A nanobody against a Verrucomicrobiaceae plasmid stabilization protein

The target is a plasmid stabilization protein from Verrucomicrobiaceae, possibly a single domain of it.

Target sequence: MTVHVLRSAHEDILKAARFYEKQEKGLGERVIAFLETEVMKLGETAGIHPVHRGFYRAVVQGAFPYYLIYYTVDSKGVHVRAILDHRRNPSKIRRRLRDV

Starting nanobody, numbered sequentially along the chain: QVQLQESGGGLVQAGGSLRLSCAASGSISGVNSMTWYRQAPGKQREWVATMIGRLIKSYASSVEGRFTLSRDNAKNTVYLQMNSLKPEDTAVYYCNLEDDDGDYWGQGTQVTVSS

Structure prediction before any mutation:
């Protein structure tokens, strides 16, 4: 399945990367590479994850296990809508999902 | 201290193809995004496509399926392959790089699609 990443999810990846880059030089680039791999795996695993608030939600495991990938599936493939830190305030997550 | 240079623009007939290049020089953070914008005469600048890392690419709906981003890390260059060109694609195309240190722009390359 083709994986499409919405511009809003691009911004989420950059936000995550900038956060880690401030903690240690080079760590942001590692976060980008990690999240890229997890996003592209959805091309094979799409649709197996639980649905939350109208989106499939994948819980990321591995080196940076702090992220939730929210996505939808249609005839054109997988659409990654948001990539959010699950340690964030739940109300902020709910607000973000209303906008995608 | 990043400088961007676009190339590959020109005149092409509708249905044709062009490949734009954006070559970056200088010191670039590994946390960056490379974006193509375009601006037609008398119109506001329009987002075209954005690339992060090696794999994550996003496209404006008006170009999705026709335009493809790629990169060559050894040359620090991002490419925009433009297929099935339409007169509406006529514009100056600008390359943008945003990293932790700044927001950098090229000078632009003209793309003209005749009907």
């Amino acid at each position: 399945m083709t994986v499409h990443v919405l511009r809003s999810a691009h911004e989420d990846i950059l936000k995550a990367a900038r956060f880690y880059e401030k903690q240690e030089k080079g760590l942001g680039e590692r976060v980008i590479a990690f999240l890229e791999t997890e996003v592209m795996k959805l091309g094979e695993t799409a649709g197996i994850h639980p649905v939350h608030r109208g989106f499939y939600r994948a819980v990321v495991q591995g080196a940076f296990p702090y992220y939730l990938i929210y996505y939808t599936v249609d005839s054109k493939g997988v659409h990654v809508r948001a990539i959010l830190d699950h340690r964030r305030n739940p109300s902020k997550i709910r607000r973000r999902l209303r906008d995608v | 201290q990043v400088q961007l240079q676009e190339s590959g623009g020109g005149l092409v007939q509708a249905g044709g193809s062009l490949r734009l290049s954006c070559a970056a020089s200088g010191s670039i953070s590994g946390v960056n995004s490379m974006t193509w914008y375009r601006q037609a005469p008398g119109k506001q600048r329009e987002w075209v496509a954005t690339m992060i890392g090696r794999l994550i690419k996003s496209y404006a709906s008006s170009v999705e399926g026709r335009f493809t981003l790629s990169r060559d890390n050894a040359k620090n260059t991002v490419y925009l392959q433009m297929n099935s060109l339409k007169p509406e694609d006529t514009a100056v195309y600008y390359c943008n790089l945003e990293d932790d240190d700044g927001d950098y722009w090229g000078q632009g390359t003209q793309v003209t699609v005749s009907s």

Every structure and change in binding described here is predicted, not measured.

1. The first candidate carries R54L in CDR2, where the arginine hydrogen-bonds to target E36 through the backbone. It is predicted to be comparable to the baseline, here the starting design, which stays in place. L54 makes the same bond, so the side chain seems to matter little.

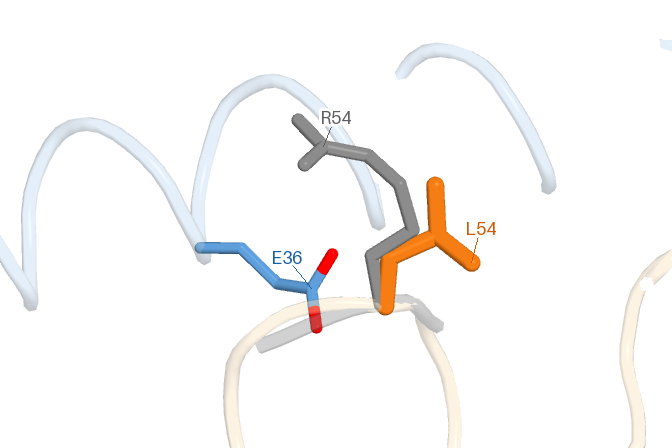
R54L beside target E36, with the old side chain in gray, the new one in orange and target residues in blue. Here and below, any dashes link polar atoms that lie close in one sampled model; only those that persist from model to model count as bonds in the text.

2. N32P replaces a CDR1 asparagine that only grazes target L14. Against the target, this form is predicted to perform far worse than the baseline, with no reliable bound arrangement. So marginal a contact cannot explain that. Proline restricts the backbone and removes its amide hydrogen, which may distort the loop that presents the neighboring V31 and S33 to the target.

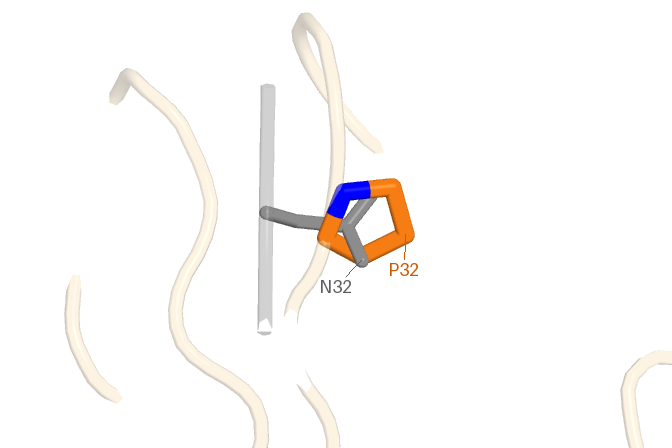
The N32P site, with no target residue near enough to draw.

3. V31N changes a CDR1 valine that nestles against target A17, E21, G28 and I32. Predicted binding suffers badly, and the nanobody finds no convincing placement. Asparagine is close to valine in size, but its amide needs hydrogen-bond partners, and this largely nonpolar patch probably offers too few to make up for lost water.

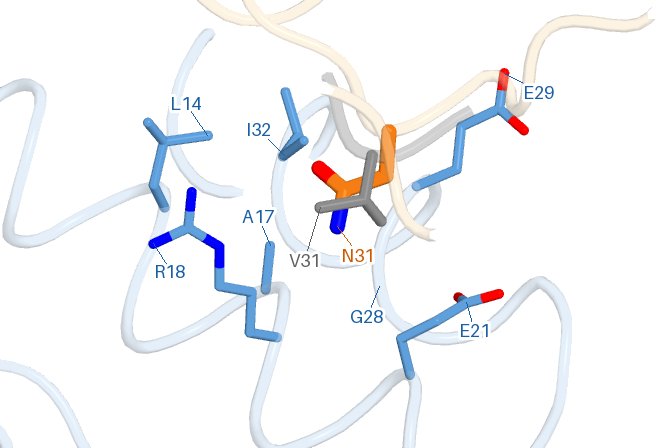
V31N overlaid on the earlier design's pose, with target A17, E21, G28 and I32 among the residues shown.

4. S58L replaces a CDR2 serine that hydrogen-bonds to the backbone of target V5 and to target H10, and also rests against that histidine. The modelled interface is plausibly much less stable, and no pose can be trusted. Leucine has no side-chain donor or acceptor, and its bulk probably crowds a small polar site.

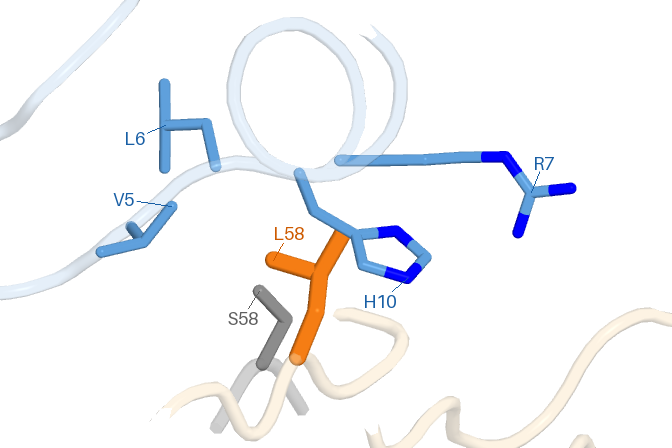
S58L with target V5, L6, R7 and H10.

5. N32K puts lysine in place of the CDR1 asparagine at the fringe of target L14. The substitution weakens predicted binding. K32 is just as peripheral, and binder V31 even gains contact with L14, so the contacts do not account for the loss. With both proline and lysine faring poorly, I suspect the asparagine helps shape the loop.

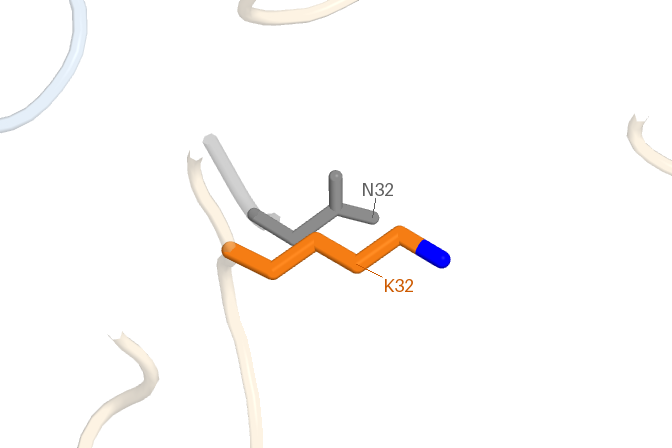
The N32K site, with no target residue within drawing range.

6. I56E alters a CDR2 isoleucine that lies against target V5, H10, I13, E36 and V39 and makes a backbone hydrogen bond to E36. Per the model, binding drops sharply, leaving no dependable complex. The likely cause is a carboxylate forced into a mostly hydrophobic pocket, next to an acidic target residue.

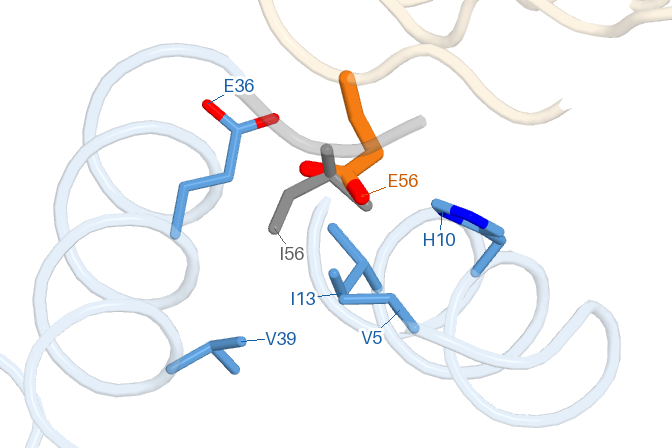
I56E among target V5, H10, I13, E36 and V39.

7. This candidate combines L55R in CDR2 with E98K in CDR3. L55 lies on target E36 and M40, with a backbone hydrogen bond to E36, while E98 forms a salt bridge with target R18. The pair is predicted to make a stronger binder and becomes the baseline. R55 keeps the leucine's contacts, presumably through its long aliphatic stem, and adds a hydrogen bond to target T37. K98 has no persistent partner. The salt bridge is evidently dispensable in this combination, but neither substitution can be credited alone.

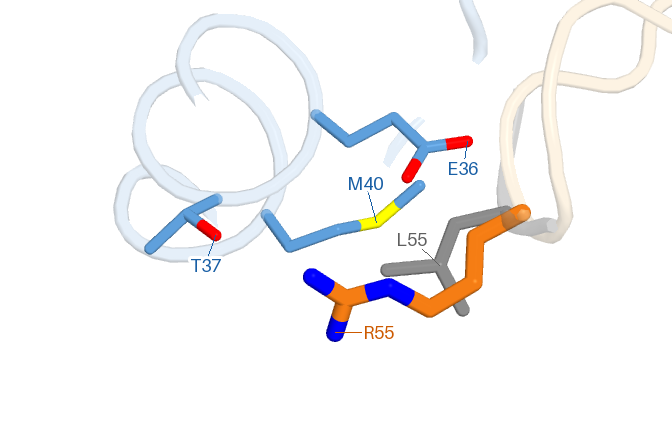
L55R with target E36, T37 and M40.

8. V31N is tried on the new baseline, again replacing the valine seated on target A17, E21, G28 and I32. This form is predicted to perform far worse, with no credible docking. Seeing the same result in two backgrounds supports the idea that this patch needs a nonpolar partner.

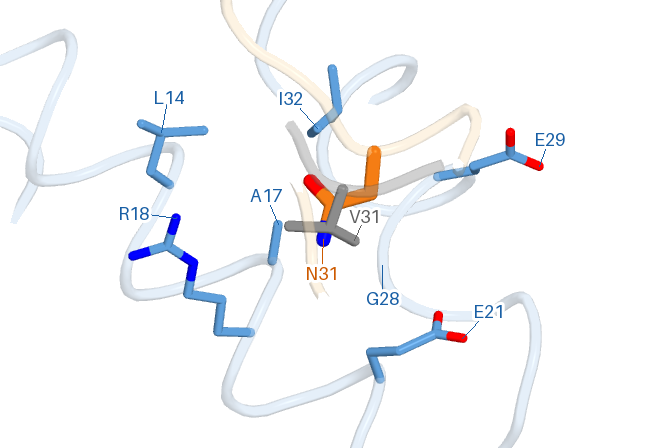
V31N amid target L14, A17, R18, E21, G28, E29 and I32.

9. I52L and S58N come together in CDR2. I52 contacts target H10, L14 and I32, and in this baseline S58 touches and hydrogen-bonds to H10. Predicted binding suffers. L52 trades target I32 for I13, which binder I56 no longer reaches. N58 hydrogen-bonds to H10 and the V5 backbone but stops packing against H10, and binder D100 picks up a salt bridge with target R18. The added polar contacts may not compensate for a poorer fit, though either substitution could be responsible.

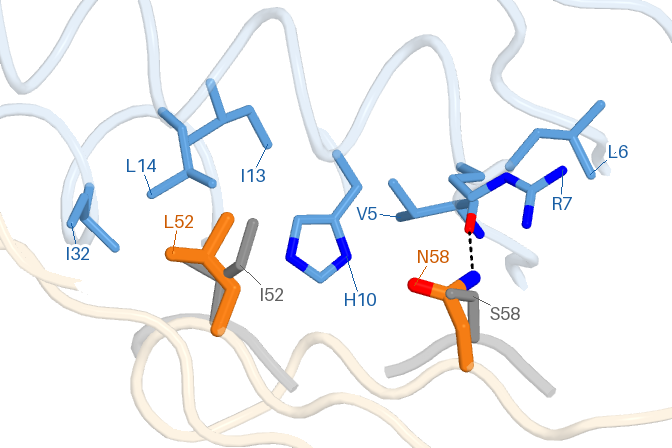
I52L and S58N with target V5, H10, I13, L14 and I32 among their neighbors.

10. R55Q replaces the arginine that lies along target E36 and M40 and hydrogen-bonds to T37. The modelled interface is plausibly as stable as before, and the baseline keeps R55. Glutamine preserves the packing and the backbone bond to E36 but loses T37, while binder D100 gains a salt bridge to target R18. Unless that bridge masks a loss, neither the charge nor the T37 bond contributes much, a reason for caution in attributing candidate 7's gain to them.

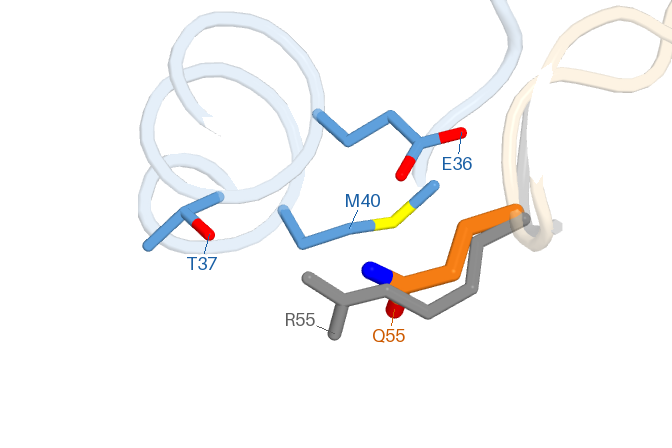
R55Q with target E36, T37 and M40.

11. R54L is now tested next to R55, with R54 still bonded to target E36 through the backbone. It leaves predicted binding essentially unchanged and is not carried forward. The backbone bond survives, and binder S58 switches its hydrogen bond from target H10 to the V5 backbone. Again, position 54 appears to work through its main chain.

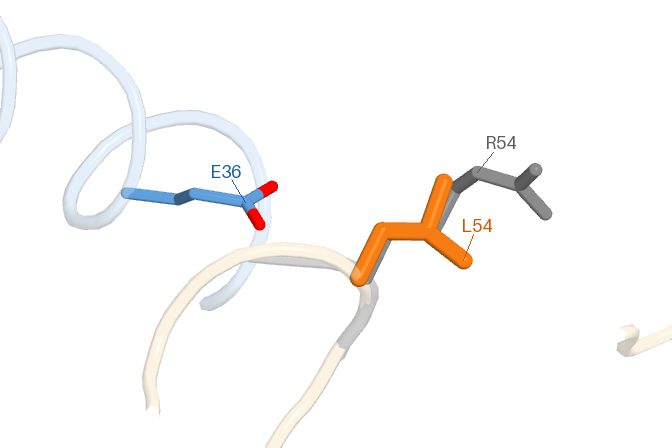
R54L beside target E36.

12. I52E changes the CDR2 isoleucine that sits on target H10, L14 and I32. Per the model, binding falls steeply, and no well-defined complex emerges. As at binder position 56, burying a charge against aliphatic side chains is probably too costly, and the nearby target acids E11 and E36 may add repulsion.

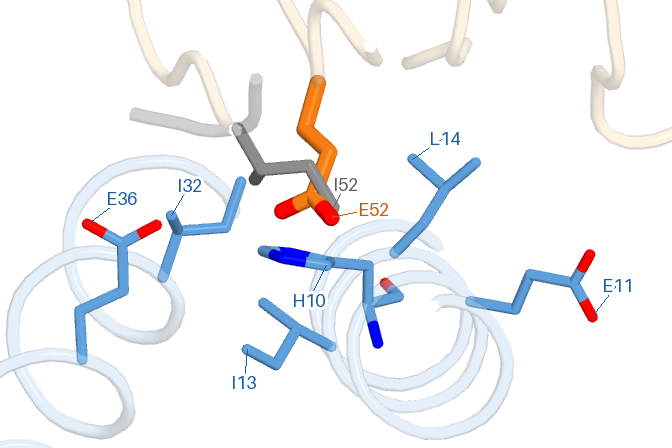
I52E with target H10, E11, I13, L14, I32 and E36.

13. D100V replaces a CDR3 aspartate that only brushes target R18 and E21. This candidate is predicted to be a much stronger binder and becomes the baseline. V100 packs against target E21 and K22 and makes a backbone hydrogen bond to R18. Elsewhere, binder K98 settles onto target L14, V31 reaches E29, and S58 bonds to the V5 backbone. Removing a negative charge near E21 probably lets the loop close in, and valine can use the hydrocarbon stems of these charged helical residues as a packing surface.

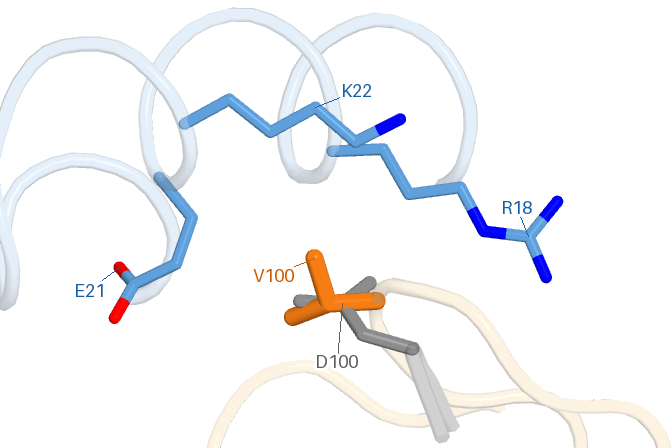
D100V with target R18, E21 and K22.

14. K57N changes a CDR2 lysine with only a glancing contact to target H10. This form is predicted to perform worse than the baseline. N57 merely skims V5 and H10. Binder I56 gains a backbone hydrogen bond to target E36 but loses contact with I13, and binder S33 comes away from target L14. The effect looks indirect, perhaps a small shift that loosens hydrophobic packing.

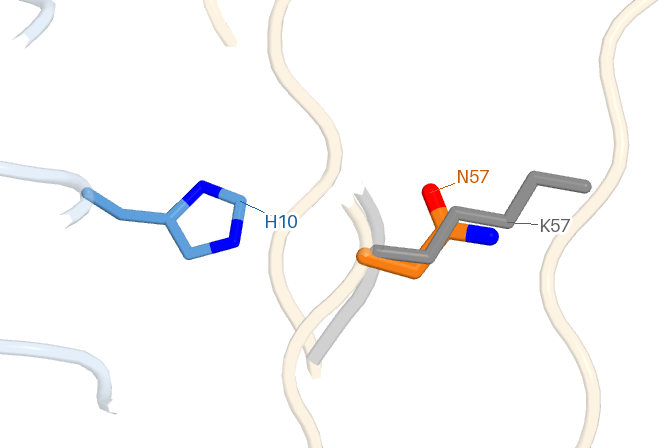
K57N near target H10.

15. V31I in CDR1 is paired with R55I in CDR2. V31 now touches target A17, E21, G28, E29 and I32, while R55 lies on target E36 and M40 and has both a backbone bond and a salt bridge to E36. Predicted binding suffers. I31 loses A17, and I55 loses the salt bridge while keeping the other contacts; binder I56 gains a backbone bond to E36. The larger residue may sit less snugly at 31, or a beta-branched one may suit 55 poorly. The two cannot be separated, and glutamine's earlier tolerance at 55 argues against simply blaming the lost charge.

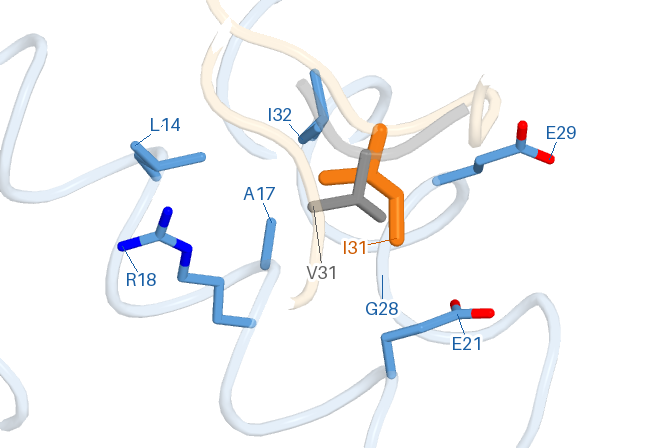
V31I with target A17, E21, G28, E29 and I32 among the surrounding residues.

16. T50S removes a methyl group from a CDR2 threonine that rests against target H10. The modelled interface is plausibly more stable, and this candidate becomes the baseline. S50 still contacts H10, and binder S33 gains a hydrogen bond to that histidine. The smaller side chain may leave room for the ring to adopt a better bonding geometry.

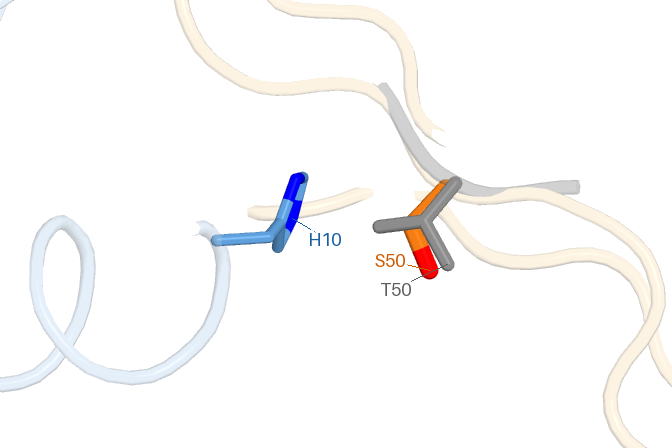
T50S against target H10.

The best design overall is candidate 16, which carries T50S, L55R, E98K and D100V and is predicted to bind far better than the start, with a confidently modelled interface.

Final sequence: QVQLQESGGGLVQAGGSLRLSCAASGSISGVNSMTWYRQAPGKQREWVASMIGRRIKSYASSVEGRFTLSRDNAKNTVYLQMNSLKPEDTAVYYCNLKDVDGDYWGQGTQVTVSS

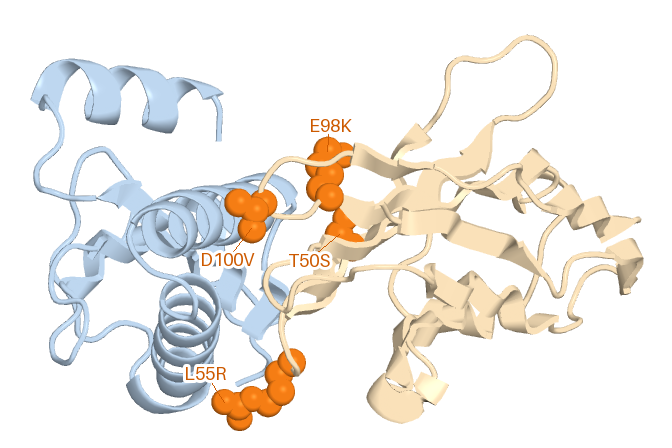
The final complex, with the target in pale blue, the nanobody in pale orange and the substituted side chains as orange spheres.

The predictions favor a nonpolar core on this mostly helical surface. That means valine at binder position 31 against target A17, G28 and I32, and isoleucines at 52 and 56 covering target V5, H10, I13, L14, I32 and V39. Around target H10 they favor small hydroxyl side chains on the binder: S50 against the ring, S33 hydrogen-bonding to it, and S58 reaching the target V5 backbone.

Target E36 is held by the backbone of binder 54 and 55. Position 54 accepts arginine or leucine, and 55 does about equally well with arginine or glutamine lying along target E36 and M40. In CDR3, valine at 100 gives the largest predicted gain, and in the final model binder D99 bonds to the target's R18 through the backbone while D101 pairs with its K22. Framework residues also take part, with Y37 and W47 at target R7 and E64 at target H4, though none is varied here.

The predictions disfavor asparagine at binder 31, glutamate at 52 or 56, and leucine at 58. They also argue for keeping N32 and K57, which scarcely touch the target yet lose predicted binding with every replacement tried.